# Fitting a minibinder to the strands of a PqqD family chaperone

The surface covered by the binder was a stretch of β-strands and their connecting loops, with a helical patch at one side. It belonged to the target, a PqqD family peptide modification chaperone from Streptomycetaceae. All complexes described here were modelled, and all binding outcomes were predicted from them rather than measured.

Target sequence: MSLPRARRDGLRVKETTDGRLAVYDEHAEQGHLLSPLCATVFHLADGHRTLTDLTTAATRAHPTADTTVLRLALTELNTAHLLDNPPSEPDNTPQPALRHIPATELHPPSRDRRGAGP

Starting binder, 77 residues: PPPLITSFKSLAAIGEFFTVALKNDKDFVEGVLETVVKHASGRRRREVKQAIKMLKGKVADSIHKELMRLFRKAEAQ

Predicted starting complex, target first:
Amino acid sequence: MSLPRARRDGLRVKETTDGRLAVYDEHAEQGHLLSPLCATVFHLADGHRTLTDLTTAATRAHPTADTTVLRLALTELNTAHLLDNPPSEPDNTPQPALRHIPATELHPPSRDRRGAGP
Amino acid sequence: PPPLITSFKSLAAIGEFFTVALKNDKDFVEGVLETVVKHASGRRRREVKQAIKMLKGKVADSIHKELMRLFRKAEAQ
């Protein structure tokens, strides 16, 4: 399963005292300042959590978080090239033993994972 | 609505990013700048080396103001 995983390679990361996360992308030569919510999502995205799992975990620190804002946070992280894998269309069919995932098995189709860096 | 991520993609914009980080960790900023020099060339390389030199002087809180002035001047060219 291609579950969201925060990228660890090529980054310098520092937590600020206000809960934001300062990230420098050494490959793209760009800086990113993540909001407290987005910083939480970045820390929680370990490749083992579905969107639902991420949302549940994030509400502990951010009670108003829901799947809509979590999906947006993952999209923003992907656009900034801070994920190892792009968020997929509803990739968390809760069926056990899912083998039939059309493109993801080969995946990363795409374009976004590899060529998306500015 | 406040943005979930603010990105800094130009030299002047990266200077603003360093202002936030410099308040918290001078060594983090130096590490970032050393990486930037490694991959930079031409004018960008010279400007970043100057910024590193200022940071290594270990001058107090005034360093960030001088770094911002330097980066904005370089961007305005």

The binder's short strand and flanking loops made backbone hydrogen bonds with target Gly31, Leu33 and Ser35, while its Leu4 and Ile5 lay against the helical patch. Its first two helices covered the target's strands.

Each step mutated the running best and was compared with it. Mutated residues always belong to the binder, and the partners they touch to the target.

## The helices and the strand beside them

Step 1 was Thr6Trp + Phe17Tyr. Thr6, in the strand, shared a backbone hydrogen bond with target Leu33. Phe17, in the first helix, rested on target Ala22, Val23, Tyr24, Gly31 and His32. The pair was predicted to be neutral and was not kept. Trp6 retained the bond and packed against target Leu33, Glu105 and Pro108, but Tyr17 only grazed the surface. The binder shifted, bringing its Phe18 and Leu22 into contact, so gains may have offset losses.

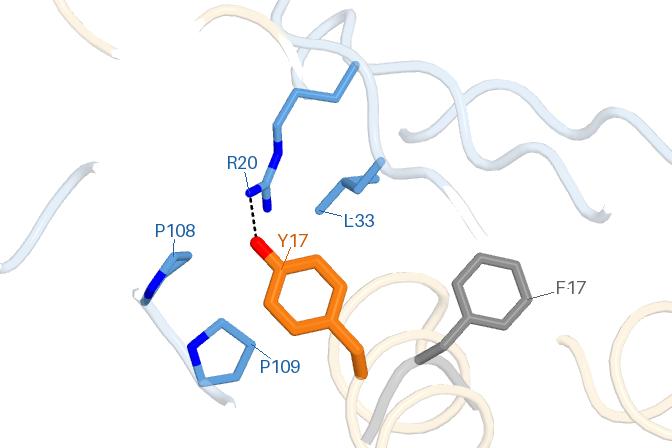
Phe17Tyr near target Leu33 and Pro108, with the old binder laid onto the new pose; in close-ups the old side chain is gray, the new one orange and target residues blue. The close-ups each come from a single predicted structure, whose polar contacts are dashed; only those that persist from model to model count as bonds in the text.

Step 2, Val32Thr, changed a second-helix residue that lay against target Arg12 and Tyr24. Computed binding went up sharply, and the variant became the running best. Thr32 kept both contacts and added a hydrogen bond to Arg12. Threonine has nearly the shape of valine, with a hydroxyl replacing one methyl, so it probably supplied a polar partner without disturbing the fit.

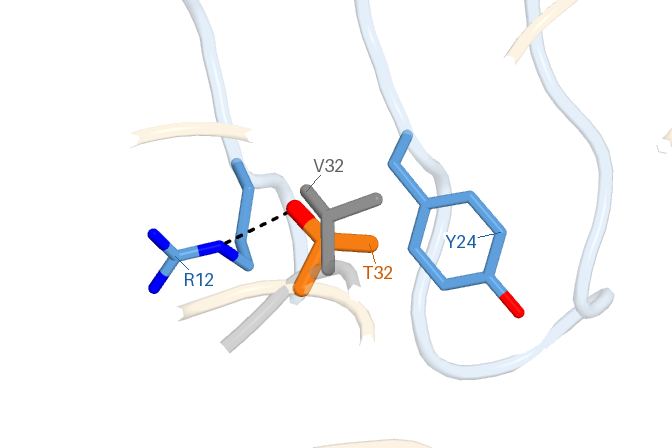
Val32Thr beside target Arg12 and Tyr24.

Step 3, Phe17Trp, enlarged the ring that now touched target Val23, Tyr24 and Gly31. The variant ranked far lower and was dropped. It could not be placed reliably on the target, leaving no contacts to explain the loss.

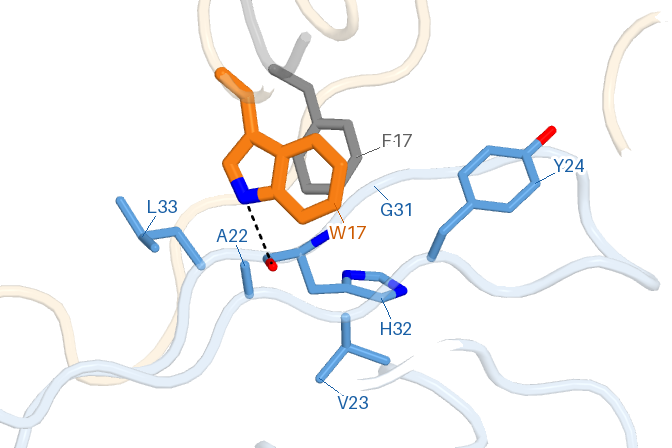
Phe17Trp among target Val23, Tyr24, Gly31 and their neighbours.

Step 4 combined Ser7Arg + Phe28Gln. Ser7, in the strand, hydrogen-bonded to target His32, while Phe28, in the second helix, covered target Arg12, Val13, Lys14 and Ala22. The pair was expected to hurt greatly, and no dependable binding pose emerged. Loss of either the hydrogen bond or the broad aromatic contact could have been responsible.

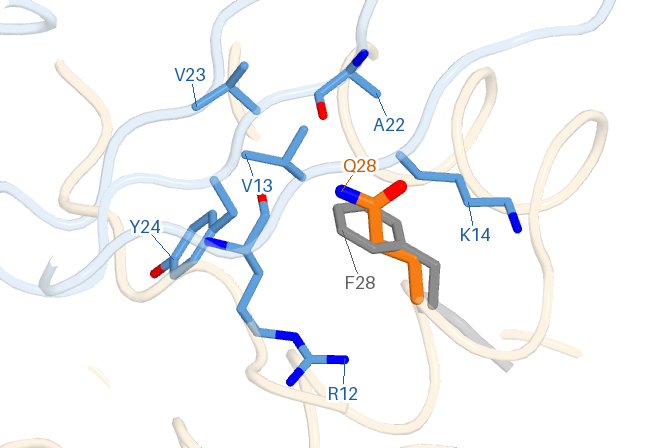
Phe28Gln near target Arg12, Val13, Lys14 and Ala22, with the variant laid onto the earlier design's pose.

In step 5, Val20Ile + Phe28Ser replaced the same ring along with a first-helix valine that touched target Leu33. Computed binding went down steeply, and the binder's position was again uncertain. Both variants that made residue 28 polar had fared badly, which suggested that the ring mattered, although neither tested it alone.

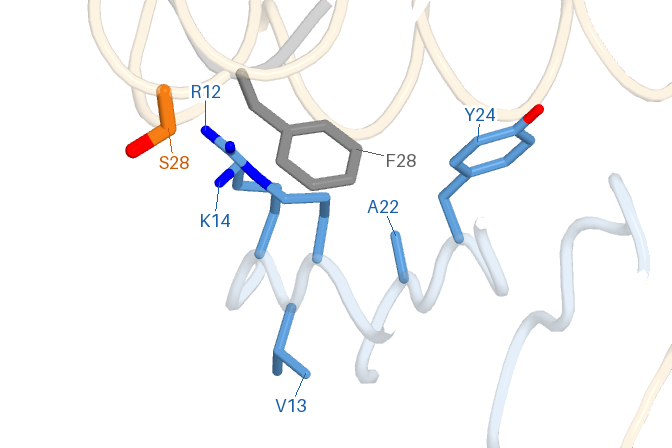
Phe28Ser facing target Arg12, Val13, Lys14 and Ala22.

## Around the target's Tyr24 and Glu26

Step 6 introduced Thr35Tyr + His39Lys into the second helix. Thr35 touched target Glu26, and His39 had no lasting partner. The variant ranked higher and became the running best, carrying Thr32 with it. Tyr35 lay against Glu26, while Lys39 only brushed target Glu29. Elsewhere, binder Phe8 left target Leu33 for Tyr24 and Gln30, gaining a backbone hydrogen bond to the latter. The larger ring at 35 or this rearrangement may have helped, but the two mutations' effects were not separated.

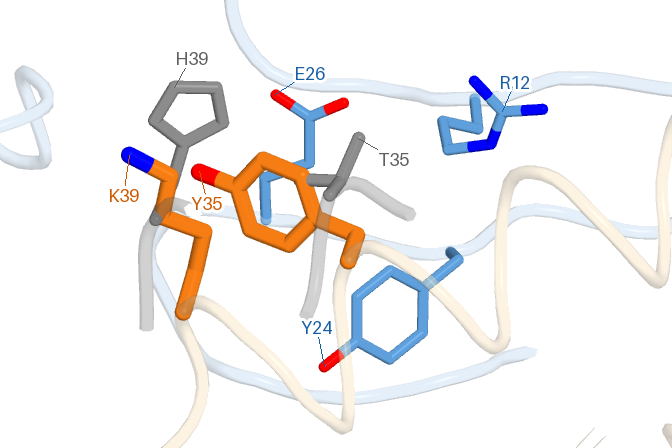
Thr35Tyr + His39Lys with target Arg12, Tyr24 and Glu26.

Step 7 was Ser7Pro + Phe17Trp. Ser7 still bonded to target His32, and Phe17 touched target Ala22, Val23 and Gly31 through Leu33. The ranking hardly moved, so the running best stood. Pro7 made only glancing contact, whereas Trp17 packed broadly and hydrogen-bonded to the backbone of target Val23 and His32. Given step 3, tolerance of tryptophan here seemed to depend on the rest of the binder.

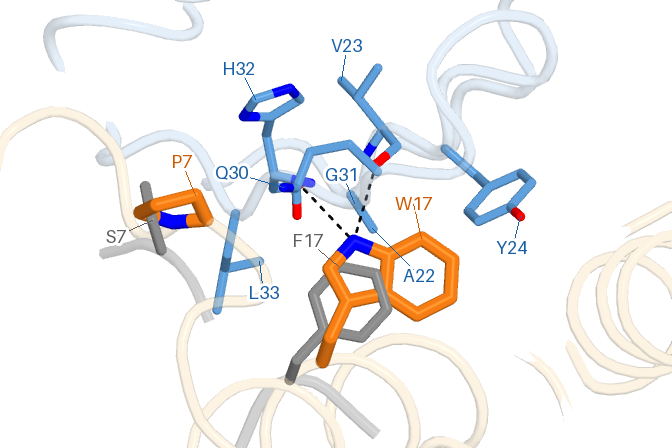
Ser7Pro + Phe17Trp with target Val23, Tyr24, His32 and nearby residues.

Step 8, Tyr35Arg, put a positive charge in place of the ring resting on target Glu26. It was predicted to be strongly deleterious. Arg35 formed a salt bridge with Glu26 but also came close to target Arg12, and binder Phe8 lost its contacts with Tyr24 and Gln30. Repulsion between the arginines may have helped outweigh the bridge: a new charge feels all its neighbours.

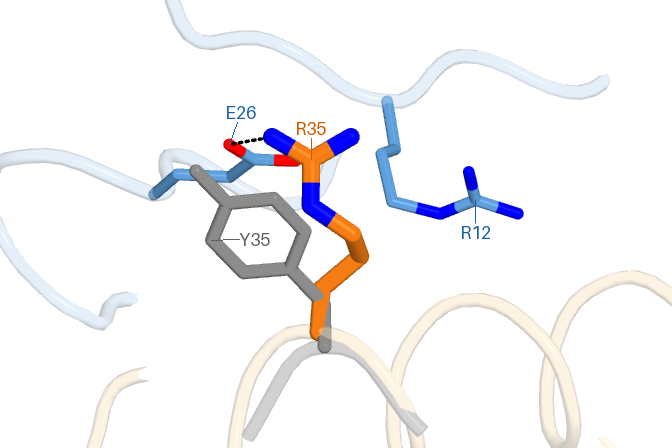
Tyr35Arg with target Arg12 and Glu26, the old binder laid onto the new pose.

Step 9 paired Thr32Val + Tyr35Ser. Thr32 bonded to target Arg12 and touched Tyr24, while Tyr35 met Glu26. The variant ranked far lower. Val32 and Ser35 still reached Tyr24 and Glu26 respectively, but the threonine's hydrogen bond was gone, and binder Phe8 again lost Tyr24 and Gln30. Removing the hydroxyl at 32 and the ring at 35 plausibly both contributed.

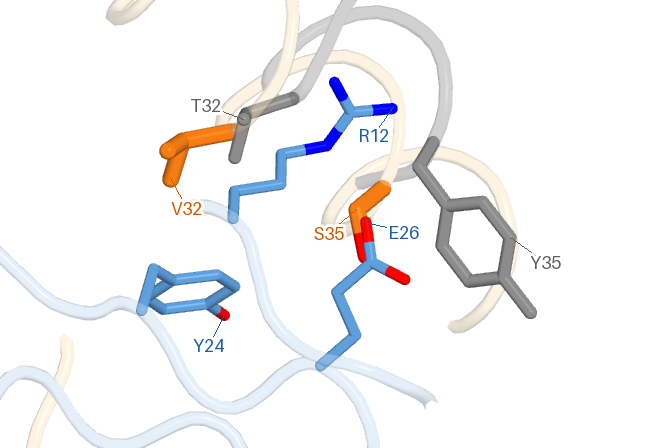
Thr32Val + Tyr35Ser with target Arg12, Tyr24 and Glu26, the old binder laid onto the new pose.

## The strand region and the face over the target's Arg12

Step 10, Pro3Asp + Phe8Ile, altered the loops flanking the binder's strand. Pro3 skimmed target Ser35. Phe8 packed against target Tyr24, Gln30 and Gly31, with backbone hydrogen bonds to the latter two. Computed binding went far down, and the model gave no trustworthy pose. Phe8 had more contacts to lose, making its replacement the likelier cause, though the aspartate could not be excluded.

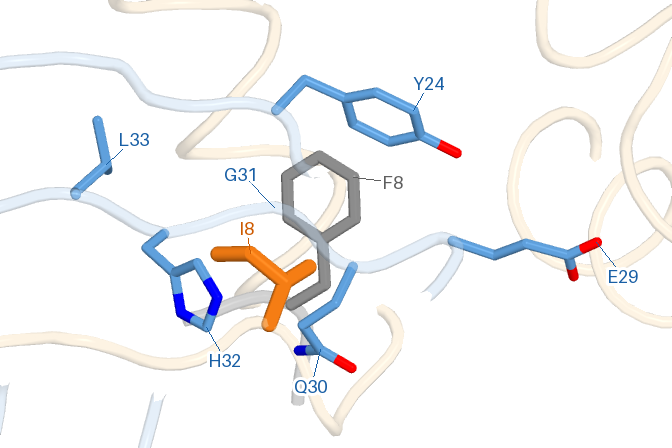
Phe8Ile beside target Tyr24, Gln30 and Gly31.

Step 11 was Thr32Val + Tyr35Ile, at the residues contacting target Arg12, Tyr24 and Glu26. The combination was expected to hurt badly. Both new side chains packed against Arg12, but neither could hydrogen-bond to it, and binder Phe8 lost Tyr24 and Gln30. Nonpolar contact with the arginine was apparently a poor substitute.

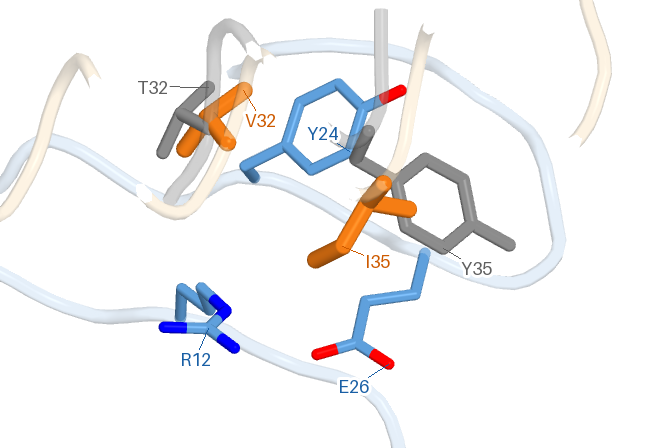
Thr32Val + Tyr35Ile near target Arg12, Tyr24 and Glu26.

Step 12, Thr6Ile, changed the strand residue whose backbone paired with target Leu33. It was predicted to be neutral and was not adopted. Ile6 kept the bond, as Trp6 had, suggesting that this position worked mainly through its backbone.

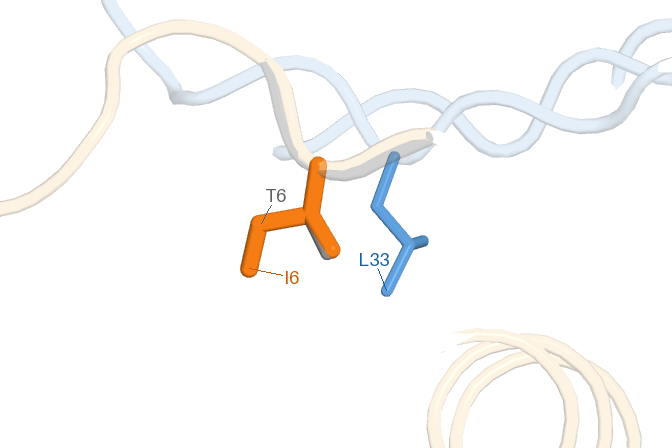
Thr6Ile next to target Leu33.

In step 13, Gly31Glu + Thr32Tyr enlarged adjacent residues of the second helix. The glycine scarcely reached target Arg12, while the threonine bonded to it and touched Tyr24. The variant ranked far lower and had no reliable pose. Crowding was a plausible cause, from either side chain or both.

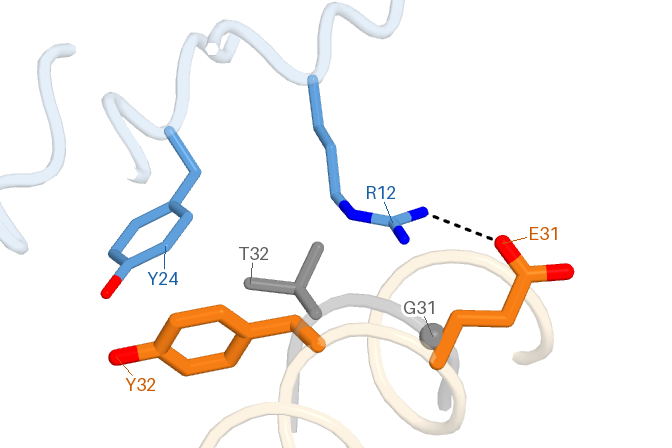
Gly31Glu + Thr32Tyr with target Arg12 and Tyr24.

Step 14 was Asp25Glu + Thr32Trp. Asp25, in the loop before the second helix, formed a salt bridge with target Lys14, and Thr32 sat against target Arg12 and Tyr24. The prediction was strongly deleterious, with the complex left poorly defined. Bulk at 32 was again suspect, although the longer acid might also have disturbed the bridge.

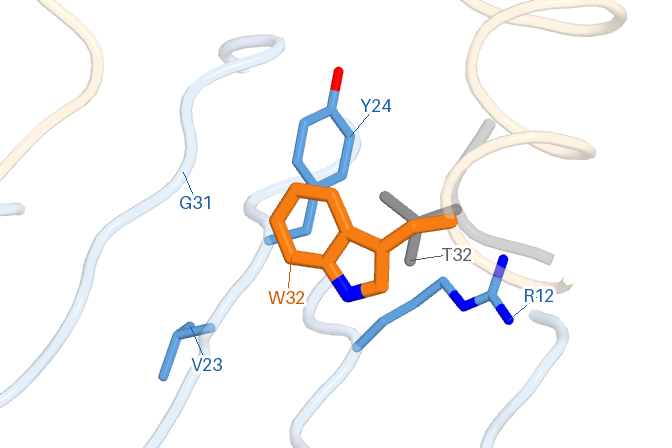
Thr32Trp among target Arg12, Val23, Tyr24 and Gly31.

Step 15 made Tyr35Ile alone, replacing the ring on target Glu26 with a branched side chain. Computed binding went down sharply even with Thr32 present. Ile35 touched target Arg12 and Glu26, but binder Phe8 lost its bond to Gln30 and binder Phe28 its contact with Ala22. Tyrosine may therefore have helped seat other parts of the binder.

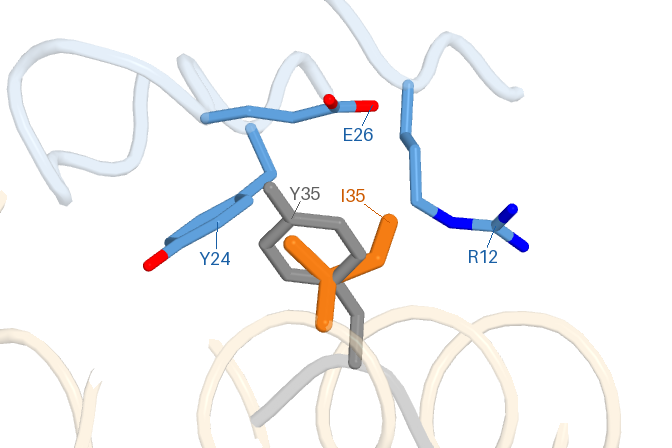
Tyr35Ile beside target Arg12, Tyr24 and Glu26.

Step 16, Ser7Tyr + Thr32Asp, exchanged the hydrogen-bond partners of target His32 and Arg12, respectively. The variant ranked far lower and could not be positioned with confidence. Aspartate can pair with arginine, but it lacks threonine's methyl and is costly to strip of water. Either that or the bulk of Tyr7 could have explained the result.

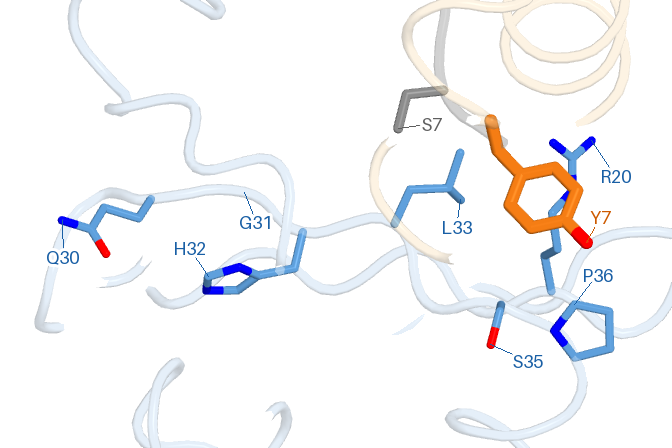
Ser7Tyr near target Gln30, Gly31, His32 and Leu33.

## The helical patch and the loop after the binder's strand

Step 17, Ile5Met, changed a strand residue nestled among target His32, Leu34, Cys38, Glu76 and Leu77. Computed binding was essentially unchanged, and Ile5 stayed. Met5 traded Cys38 for target Ala80 and kept the other contacts, so the site seemed to accept either hydrophobic shape.

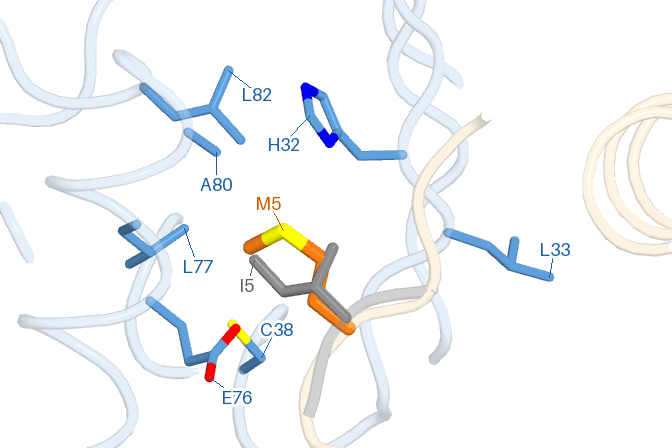
Ile5Met among target His32, Cys38, Glu76, Leu77 and Ala80.

Step 18, Phe8Trp, enlarged the ring lying on target Tyr24, Gln30 and Gly31. The variant ranked about level and was not kept. Trp8 preserved the packing and backbone hydrogen bonds, and its extra ring apparently added little.

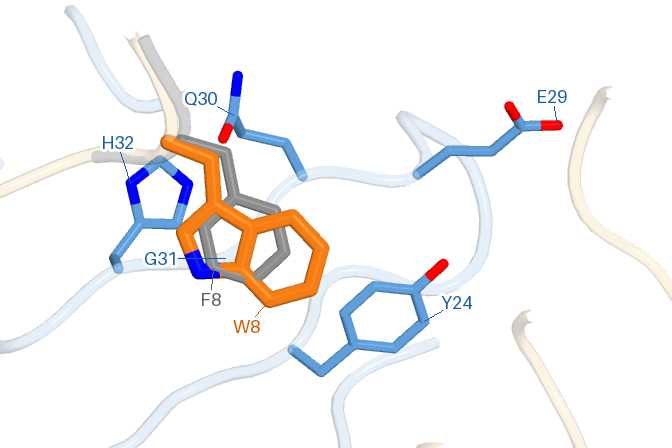
Phe8Trp beside target Tyr24, Gln30 and Gly31.

## The whole interface

The best design came from step 6 and carried Val32Thr + Thr35Tyr + His39Lys. It ranked far higher than the start, and its interface was predicted with confidence.

Final binder: PPPLITSFKSLAAIGEFFTVALKNDKDFVEGTLEYVVKKASGRRRREVKQAIKMLKGKVADSIHKELMRLFRKAEAQ

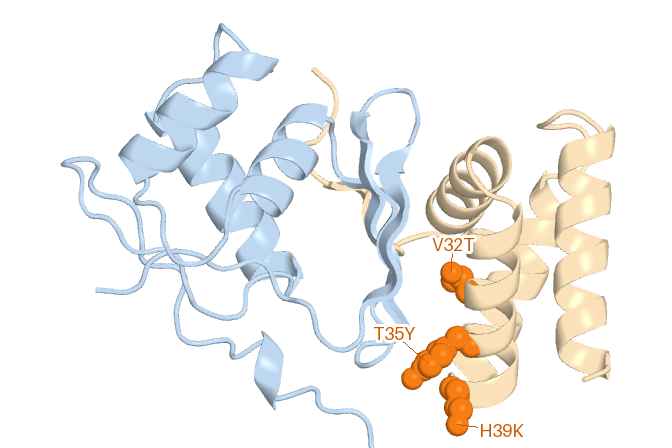
The final complex, with the target pale blue, the binder pale orange and the side chains changed by Val32Thr + Thr35Tyr + His39Lys as orange spheres.

The predictions favored a binder that paired its backbone with target Gly31, Leu33 and Ser35 and covered the adjoining surface with hydrophobic side chains. Binder position 5 accepted isoleucine or methionine, position 8 phenylalanine or tryptophan, and position 6 varied side chains. Phenylalanine was the dependable choice at 17 and 28, and binder Asp25 supplied a salt bridge to target Lys14.

The clearest preferences lay in the second helix: threonine at 32, small and able to hydrogen-bond to target Arg12, and tyrosine at 35, against target Glu26. The predictions disfavored valine at 32 and arginine or isoleucine at 35. On the weaker evidence of paired mutations, they also argued against bulky or acidic residues at 32, polar residues at 28, serine at 35 and isoleucine at 8.